# Mutating a nanobody against a Brevibacterium N-acetyltransferase

A tryptophan on a β-strand, with its broad two-ring side chain, is the landmark of this site. It belongs to the target, a RimJ/RimL family protein N-acetyltransferase from Brevibacterium, possibly one domain of it. Every structure here is computed, and every verdict on binding is a prediction, with nothing measured.

Target sequence: MSTNDLDEMANLLGDCGLTWQMLNATAELEVGFHVKTSAQYFGFATEAAIACREYARSHALASRLVSIIHRDNRPSQRVAQKTGMSLDRSLTHSSPVHDVYSMDL

Starting nanobody: QVQLVESGGGLVQAGGSLRLSCAASGITLSDYVMAWYRQDPGKQRALVARIISEEVIEYDDSVKGRFTISRDNAKNTVHLQMNSLKPEDTAVYYCNAFRQRTLTLYWGQGTQVTVSS

This is the structural model for those sequences.
């Protein structure tokens, strides 16, 4: 699957993208994903998140990738874990109900 | 057609200064996260400095206190002021523009910086 195909898939699946977020006064590169519909889209969300991960890695955009996820958002937690992230207690978000997942790039 | 054109590189003695400039055409720089990267032979490009917003600027630890990134939106340019240069700063420096959420990325052609002892 080419880089252009992955970019098109990410755009088609909705709000999966890369943005810088401030965590502990440090800018961290966040992969954001929003699954708009059914369980089939969880699979597509994971593929889109992995594409964003590899895009960030291949372009050296950051040394670390993060995802900021509400504690009750189990589907997004599963997407982050399938993308290779784990809960990172060293990173805190200003909202106490959001956890930070991270991985090295 | 989008172009990023770097200038201001060259040969300088250790302890000296250089100012790199990146002129953009085909895009409006205020819509982009702008950065300077460096590339050593045989290595991946590595971040030197990034301006995410007017208040959020990131530097590699090796250049903190010596380099300053800035943006001039009126001239559609980004700059890297490089002070107290060391031989270890010798590299090709690239201007980079990244539009968040859309995965749009542009690179300049690079400008050589050489710092002699």
């Amino acid at each position: 699957m080419s880089t252009n195909d992955l970019d098109e898939m990410a755009n088609l699946l909705g709000d999966c993208g890369l943005t810088w977020q401030m965590l502990n006064a440090t800018a961290e590169l966040e992969v954001g994903f929003h699954v708009k519909t059914s369980a089939q889209y969880f699979g597509f969300a994971t593929e889109a998140a992995i594409a964003c991960r590899e895009y960030a890695r291949s372009h050296a955009l950051a040394s670390r990738l993060v995802s900021i996820i509400h504690r009750d958002n189990r589907p997004s937690q599963r997407v982050a874990q399938k993308t290779g992230m784990s809960l990172d207690r060293s990173l805190t978000h200003s909202s106490p109900v959001h956890d930070v997942y991270s991985m090295d790039l | 057609q989008v172009q990023l054109v770097e200038s201001g590189g060259g040969l300088v003695q250790a302890g000296g200064s250089l100012r790199l400039s990146c002129a953009a055409s085909g895009i409006t720089l205020s819509d982009y996260v702008m950065a300077w990267y460096r590339q050593d032979p045989g290595k991946q490009r590595a971040l030197v400095a990034r301006i995410i917003s007017e208040e959020v600027i990131e530097y590699d630890d090796s250049v903190k206190g010596r380099f300053t990134i800035s943006r001039d939106n009126a001239k559609n340019t980004v700059h890297l002021q490089m002070n107290s240069l060391k031989p270890e700063d010798t590299a090709v420096y690239y201007c980079n523009a990244f539009r968040q959420r859309t995965l749009t990325l542009y690179w300049g052609q690079g400008t050589q910086v050489t710092v002699s002892s």

Residues are numbered sequentially along each chain, without an antibody numbering scheme. The landmark is the target's Trp20, on a strand with Leu18, Thr19 and Met22. Its Cys52, Tyr55 and His59 are helical, and Ala60 and Leu61 follow in a loop.

All mutations are in the binder. Each variant is made from and compared with the baseline, the best design so far, beginning with the starting nanobody.

## Alanine in place of Phe98

Does this variant bind the target less or more avidly than the baseline?

Prediction: Less avidly.

Phe98, in CDR3, rests against the target's Leu18 and Leu61. The alanine variant has no reliable modelled pose, probably because a methyl group is too small to cover this greasy patch. The baseline stands.

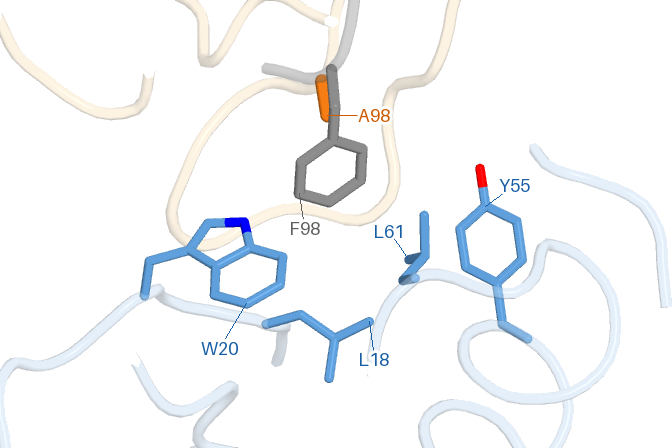
Alanine in place of Phe98 near Leu18 and Leu61, with the old side chain gray, the new one orange and target residues blue. These views use one predicted model apiece and draw its polar contacts as dashes; only those that persist from model to model count as bonds in the text.

## Lysine in place of Leu103

Does this mutation weaken or strengthen association with the target?

Prediction: It weakens it greatly.

Leu103, in CDR3, lies against the target's Leu18 and Tyr55, and its backbone hydrogen-bonds to Tyr55. With lysine, the placement becomes uncertain. A long, flexible, charged chain seems a poor substitute for a compact hydrophobic one, and leucine stays.

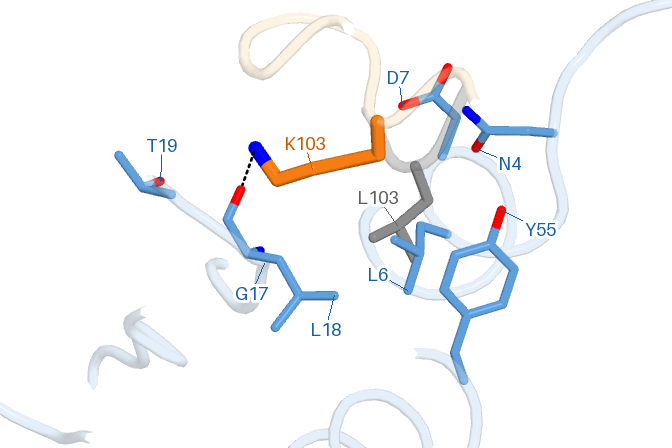
Lysine in place of Leu103, with the target's Leu18 and Tyr55.

## Threonine in place of Ile52, leucine of Phe98, asparagine of Gln100, methionine of Leu105

Do these mutations cost anything in binding?

Prediction: Yes, much binding is lost.

In the baseline, Ile52 of CDR2 touches the target's Trp20. In CDR3, Leu105 meets the target's His59, while Gln100 lies against Thr19 and Trp20 and hydrogen-bonds to the Trp20 backbone. The shorter asparagine might not reach, but with four changes and no dependable pose, the cause is unknown. None is kept.

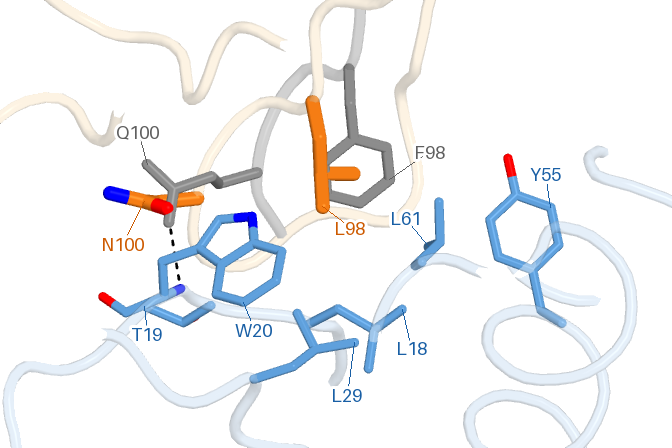
Asparagine in place of Gln100 and leucine in place of Phe98, near the target's Leu18, Thr19 and Trp20.

## Leucine in place of Ile52, phenylalanine of Val56, threonine of Gln100, lysine of Leu103

If we swap in this variant, does the binder hold on any differently?

Prediction: Yes, it loses much of its hold.

Val56, in CDR2, normally touches the target's Met22, but this variant finds no convincing position. Lys103 is already damaging alone, so we learn little about its companions. The baseline is unchanged.

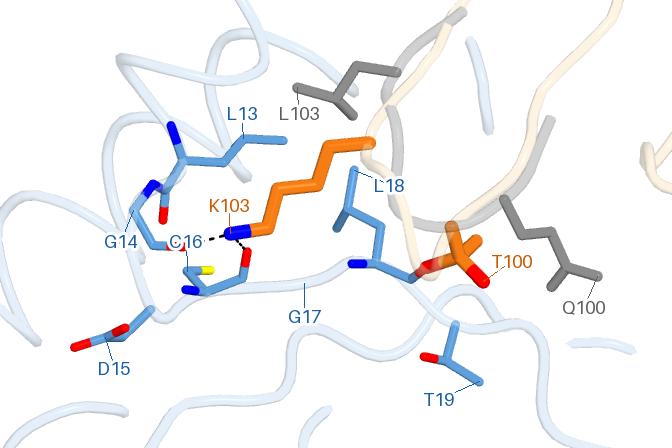
Lysine in place of Leu103 and threonine in place of Gln100, beside the target's Gly17, Leu18 and Thr19.

## Proline in place of Ile52

True or false: with this mutation, the binder no longer binds as well as the baseline.

Prediction: True, it binds far less well.

No trustworthy complex emerges. Proline removes the branched side chain that meets the target's Trp20, and it also constrains the backbone and lacks an amide hydrogen. Lost packing or a distorted CDR2 could be responsible. Isoleucine stays.

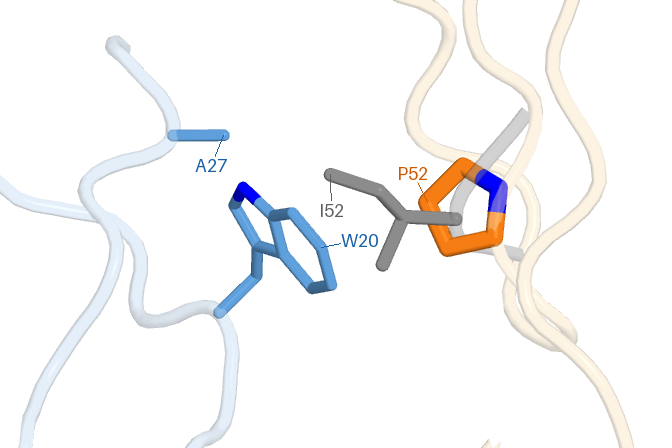
Proline in place of Ile52, overlaid on the baseline pose near the target's Trp20 and Ala27.

## Isoleucine in place of Val56

Does this variant bind less or more avidly than the baseline?

Prediction: About equally avidly.

Both side chains touch the target's Met22. Isoleucine keeps valine's branched, nonpolar character, and its extra carbon apparently adds little. The mutation is not adopted here.

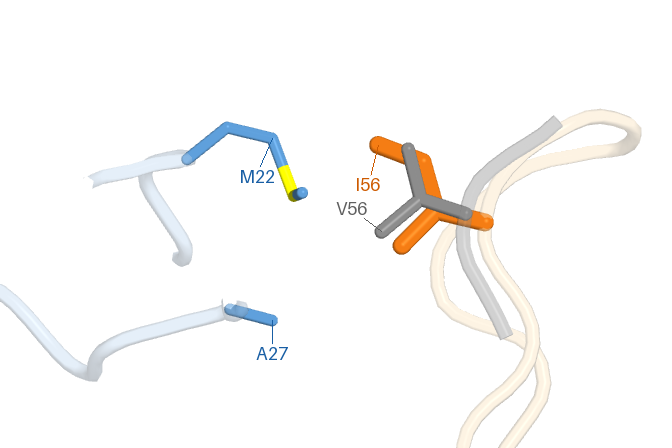
Isoleucine in place of Val56, with the target's Met22 and Ala27.

## Arginine in place of Val33, leucine of Arg50, methionine of Phe98, valine of Arg101

Do these mutations weaken or strengthen the association?

Prediction: They weaken it sharply.

Val33 of CDR1 and Arg50 of CDR2 both press on the target's Trp20, and Arg50 hydrogen-bonds to the Leu61 backbone. Arg101, in CDR3, pairs backbone to backbone with the target's Leu18. Arginine at 33 may crowd the tryptophan, but the variant has no clear pose to check. It is discarded.

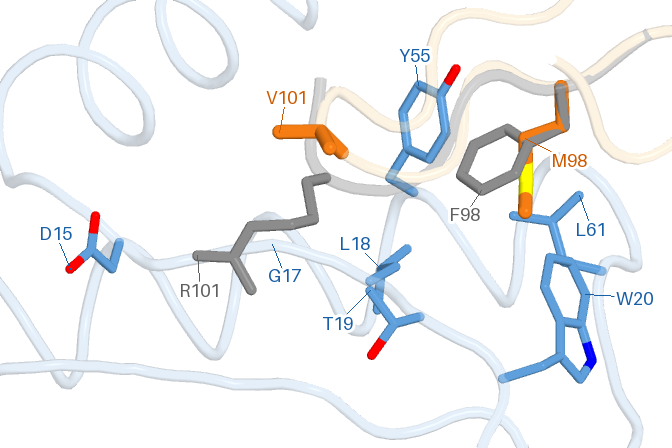
Methionine in place of Phe98 and valine in place of Arg101, overlaid on the baseline pose near the target's Leu18 and Leu61.

## Serine in place of Ile52, asparagine of Arg101, valine of Leu103, arginine of Thr104

Does this combination cost anything in binding?

Prediction: Yes, a great deal.

Thr104, in CDR3, only grazes the target's Tyr55 in the baseline. Small, polar serine at 52 may leave the target's Trp20 less covered, although the unsettled model cannot separate the four effects. The baseline stands.

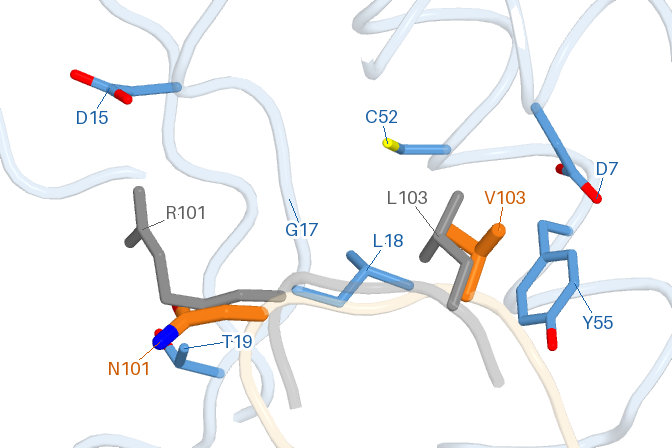
Valine in place of Leu103 and asparagine in place of Arg101, overlaid on the baseline pose near the target's Leu18 and Tyr55.

## Tyrosine in place of Val33, serine of Glu58, leucine of Phe98, tyrosine of Leu105

With this variant swapped in, does the binder hold on any differently?

Prediction: Yes, its hold is far weaker.

Glu58, in CDR2, only brushes the target's Trp20 and Ala27. The tyrosines bring large rings to positions where smaller side chains already meet Trp20 and His59. Crowding is plausible, but no firm pose confirms it. Nothing carries forward.

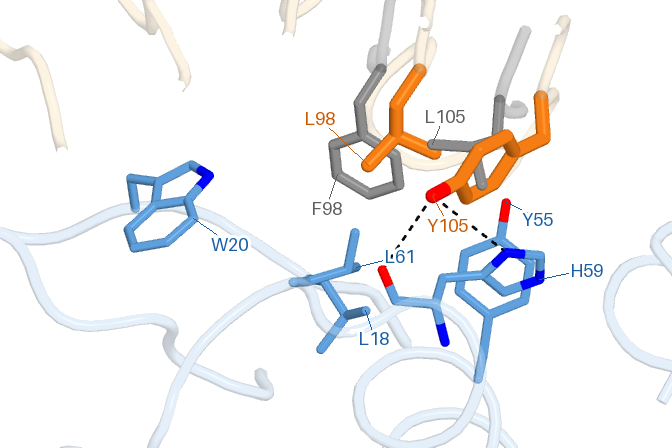
Tyrosine in place of Leu105 and leucine in place of Phe98, near the target's Leu18, His59 and Leu61.

## Proline in place of Val33, valine of Ile52, isoleucine of Val56, asparagine of Gln100

True or false: with these mutations, the binder no longer matches the baseline.

Prediction: True, it binds much less well.

Ile56 is harmless alone. The other three mutations all alter residues touching the target's Trp20, so disturbed packing there is a reasonable guess, though the pose is unresolved. The variant is dropped.

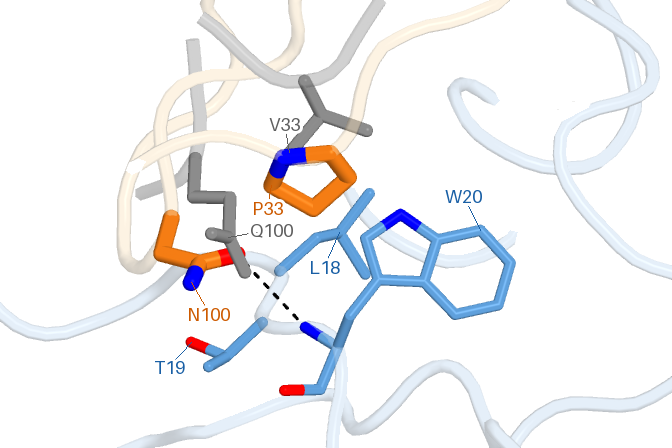
Asparagine in place of Gln100 and proline in place of Val33, near the target's Thr19 and Trp20.

## Asparagine in place of Glu58, leucine of Phe98, tyrosine of Arg101, valine of Leu103

Does this variant bind less or more avidly than the baseline?

Prediction: Far less avidly.

Three CDR3 residues that contact the target's Leu18 change together. No credible pose results, so contacts cannot tell us which change matters. The baseline remains.

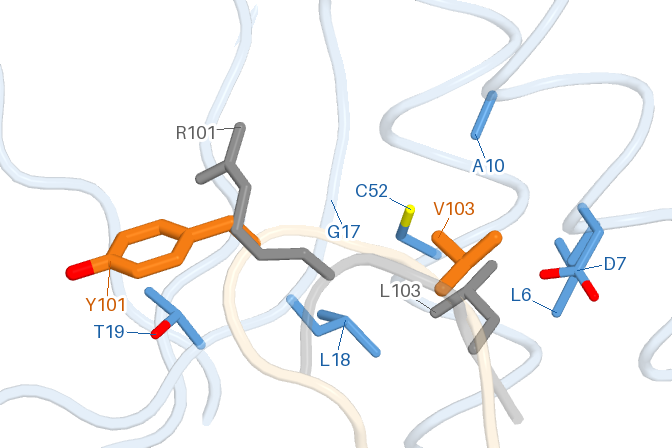
Valine in place of Leu103 and tyrosine in place of Arg101, near the target's Gly17, Leu18 and Thr19.

## Glutamate in place of Arg50, arginine of Ile52, phenylalanine of Val56, glutamine of Leu103

Do these mutations weaken or strengthen the association?

Prediction: They weaken it severely.

The variant reverses one charge and adds another beside the target's Trp20, and puts a polar amide where leucine meets Leu18 and Tyr55. Any of these could suit nonpolar surfaces poorly, but the model gives no secure placement. None is retained.

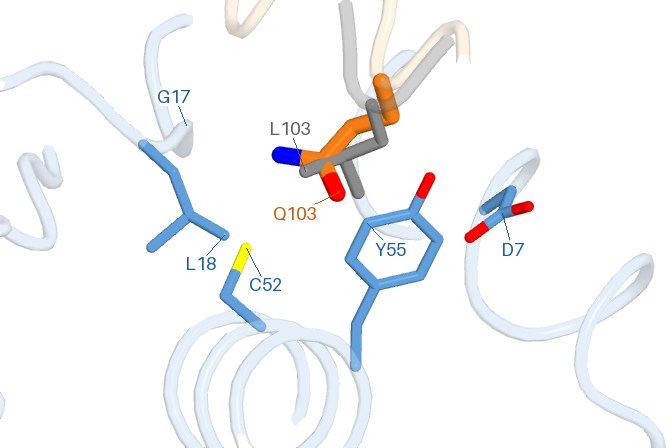
Glutamine in place of Leu103, overlaid on the baseline pose near the target's Leu18, Cys52 and Tyr55.

## Leucine in place of Phe98

Does this mutation cost anything in binding?

Prediction: No, it gains binding.

Leu98 keeps the contact with the target's Leu18 and gives up Leu61. The binder's Arg101 backbone gains a hydrogen bond to Thr19, and its Thr102 pairs backbone to backbone with Leu18. In the framework, Gln44 now touches the target's Ala60, while Tyr37 loses its hydrogen bond to that residue's backbone.

Leucine may be small enough to let CDR3 settle against the strand while still covering Leu18, as alanine presumably cannot. Its presence in three losing combinations shows how grouped mutations can hide a useful one. This variant becomes the baseline.

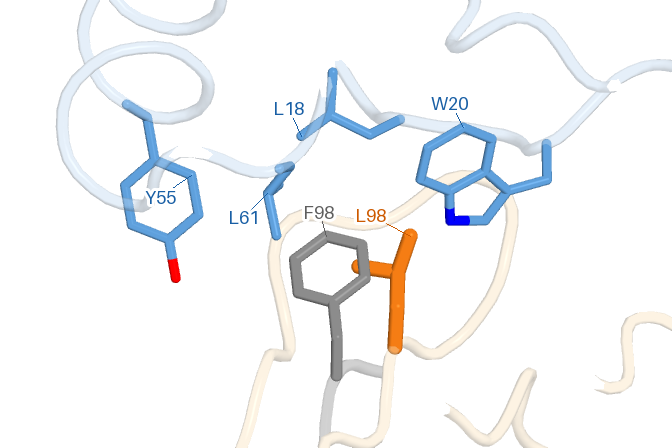
Leucine in place of Phe98, with the target's Leu18, Trp20 and Leu61.

## Methionine in place of Leu103

If we swap this in, does the binder hold on any differently?

Prediction: Yes, it holds far less well.

In the new baseline, Leu103 nestles among the target's Cys16, Leu18, Cys52 and Tyr55. Methionine leaves the pose in doubt despite being nonpolar. Like lysine, it is long and unbranched, which suggests that shape matters here. Leucine stays.

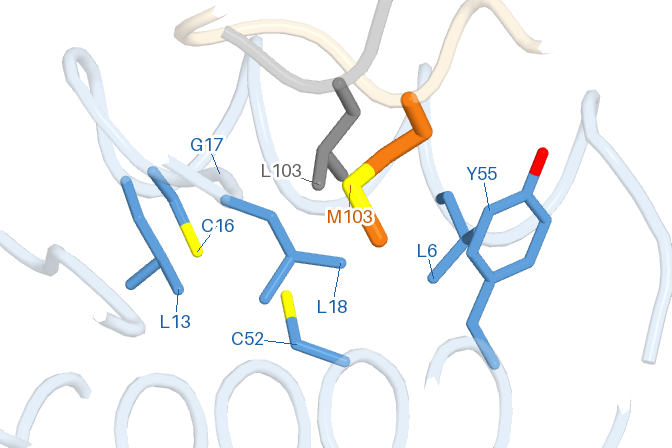
Methionine in place of Leu103, among the target's Cys16, Leu18, Cys52 and Tyr55.

## Aspartate in place of Glu54, isoleucine of Val56, aspartate of Glu58, glycine of Arg101

True or false: with these mutations, the binder no longer binds as well as the baseline.

Prediction: False, it binds better now.

Position 54, in CDR2, has no lasting target contact before or after, and Ile56 still meets the target's Met22. Asp58 rests against Ala27, which Glu58 only skims. Gly101 keeps the backbone hydrogen bonds to Leu18 and Thr19, so these need no arginine side chain.

Closer packing at 58 or greater backbone freedom at 101 might help, but neither is tested alone. All four mutations enter the baseline.

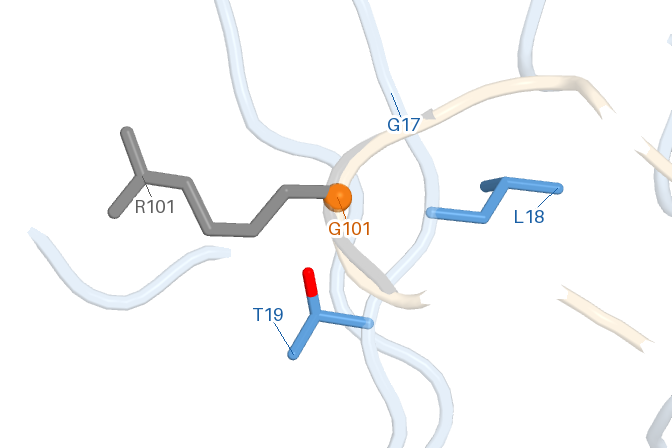
Glycine in place of Arg101, beside the target's Gly17, Leu18 and Thr19.

## Valine in place of Leu103

Does this variant bind less or more avidly than the baseline?

Prediction: About equally avidly.

Valine keeps both the packing and the backbone hydrogen bond with the target's Tyr55, and trades Leu18 and Cys52 for Leu13. A compact, branched side chain seems sufficient, at least on this baseline. With no gain, leucine stays.

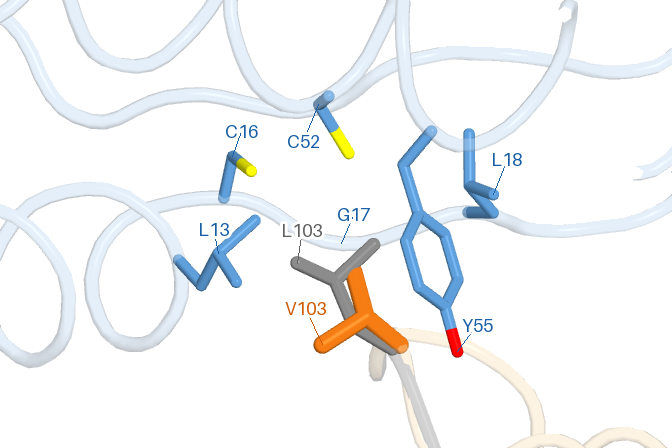
Valine in place of Leu103, with the target's Leu13, Leu18, Cys52 and Tyr55.

## Methionine in place of Arg50

Does this mutation weaken or strengthen the association?

Prediction: It strengthens it.

In this baseline, Arg50 lies on the target's Trp20 but no longer hydrogen-bonds to Leu61. Methionine keeps the ring contact, and the binder's Asp58 gains a hydrogen bond to the Ala27 backbone. A flexible, uncharged chain may cover the ring without the cost of partly burying a charge. Met50 is kept.

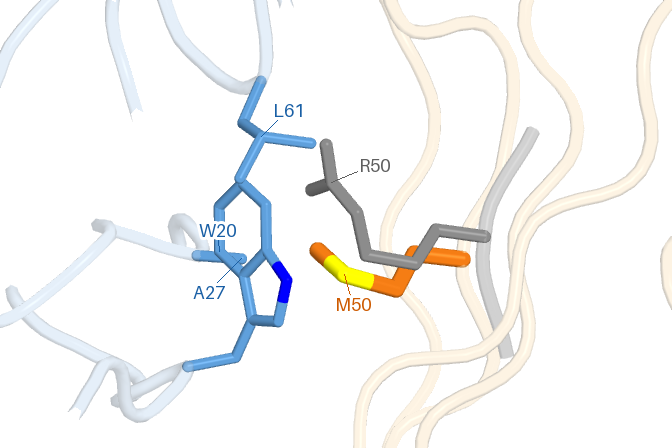
Methionine in place of Arg50, with the target's Trp20, Ala27 and Leu61.

## The resulting design

The best design carries Met50, Asp54, Ile56, Asp58, Leu98 and Gly101. It has a confidently modelled interface and is predicted to bind far better than the starting nanobody.

Final sequence: QVQLVESGGGLVQAGGSLRLSCAASGITLSDYVMAWYRQDPGKQRALVAMIISDEIIDYDDSVKGRFTISRDNAKNTVHLQMNSLKPEDTAVYYCNALRQGTLTLYWGQGTQVTVSS

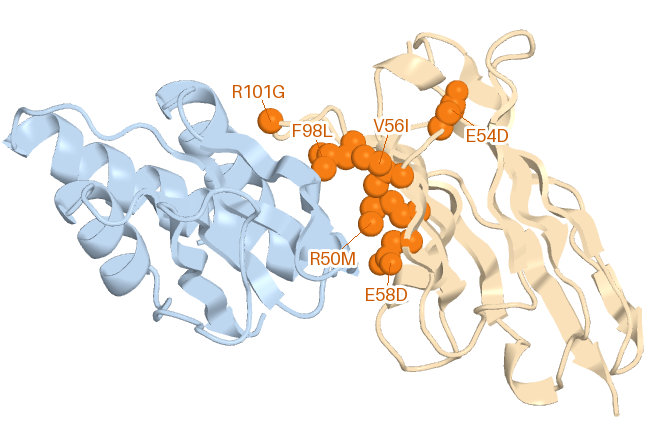
The final complex, with the target pale blue, the binder pale orange and side chains that differ from the start as orange spheres.

## What this target wants from a binder

The predictions favor nonpolar cover for the target's Trp20, from the binder's Val33, Met50 and Ile52, with valine or isoleucine at 56 against Met22. Asp58 adds a hydrogen bond at Ala27.

Along the target strand, they favor backbone hydrogen bonds from binder positions 101 and 102 to Leu18 and Thr19, with glycine sufficient at 101. Gln100 bonds to the Trp20 backbone, and every variant replacing it fares badly, though always with other mutations present.

Position 98 does best with a medium-sized hydrophobic side chain, leucine, against the target's Leu18. Position 103 prefers a compact, branched one, leucine or valine, against Tyr55. The binder's Leu105 and framework Tyr37, Gln44 and Trp107 complete the interface around the target's His59, Ala60 and Leu61.

The predictions argue against alanine at 98, proline at 52, and lysine or methionine at 103. They also counsel caution in changing several packing residues around Trp20 or Leu18 at once.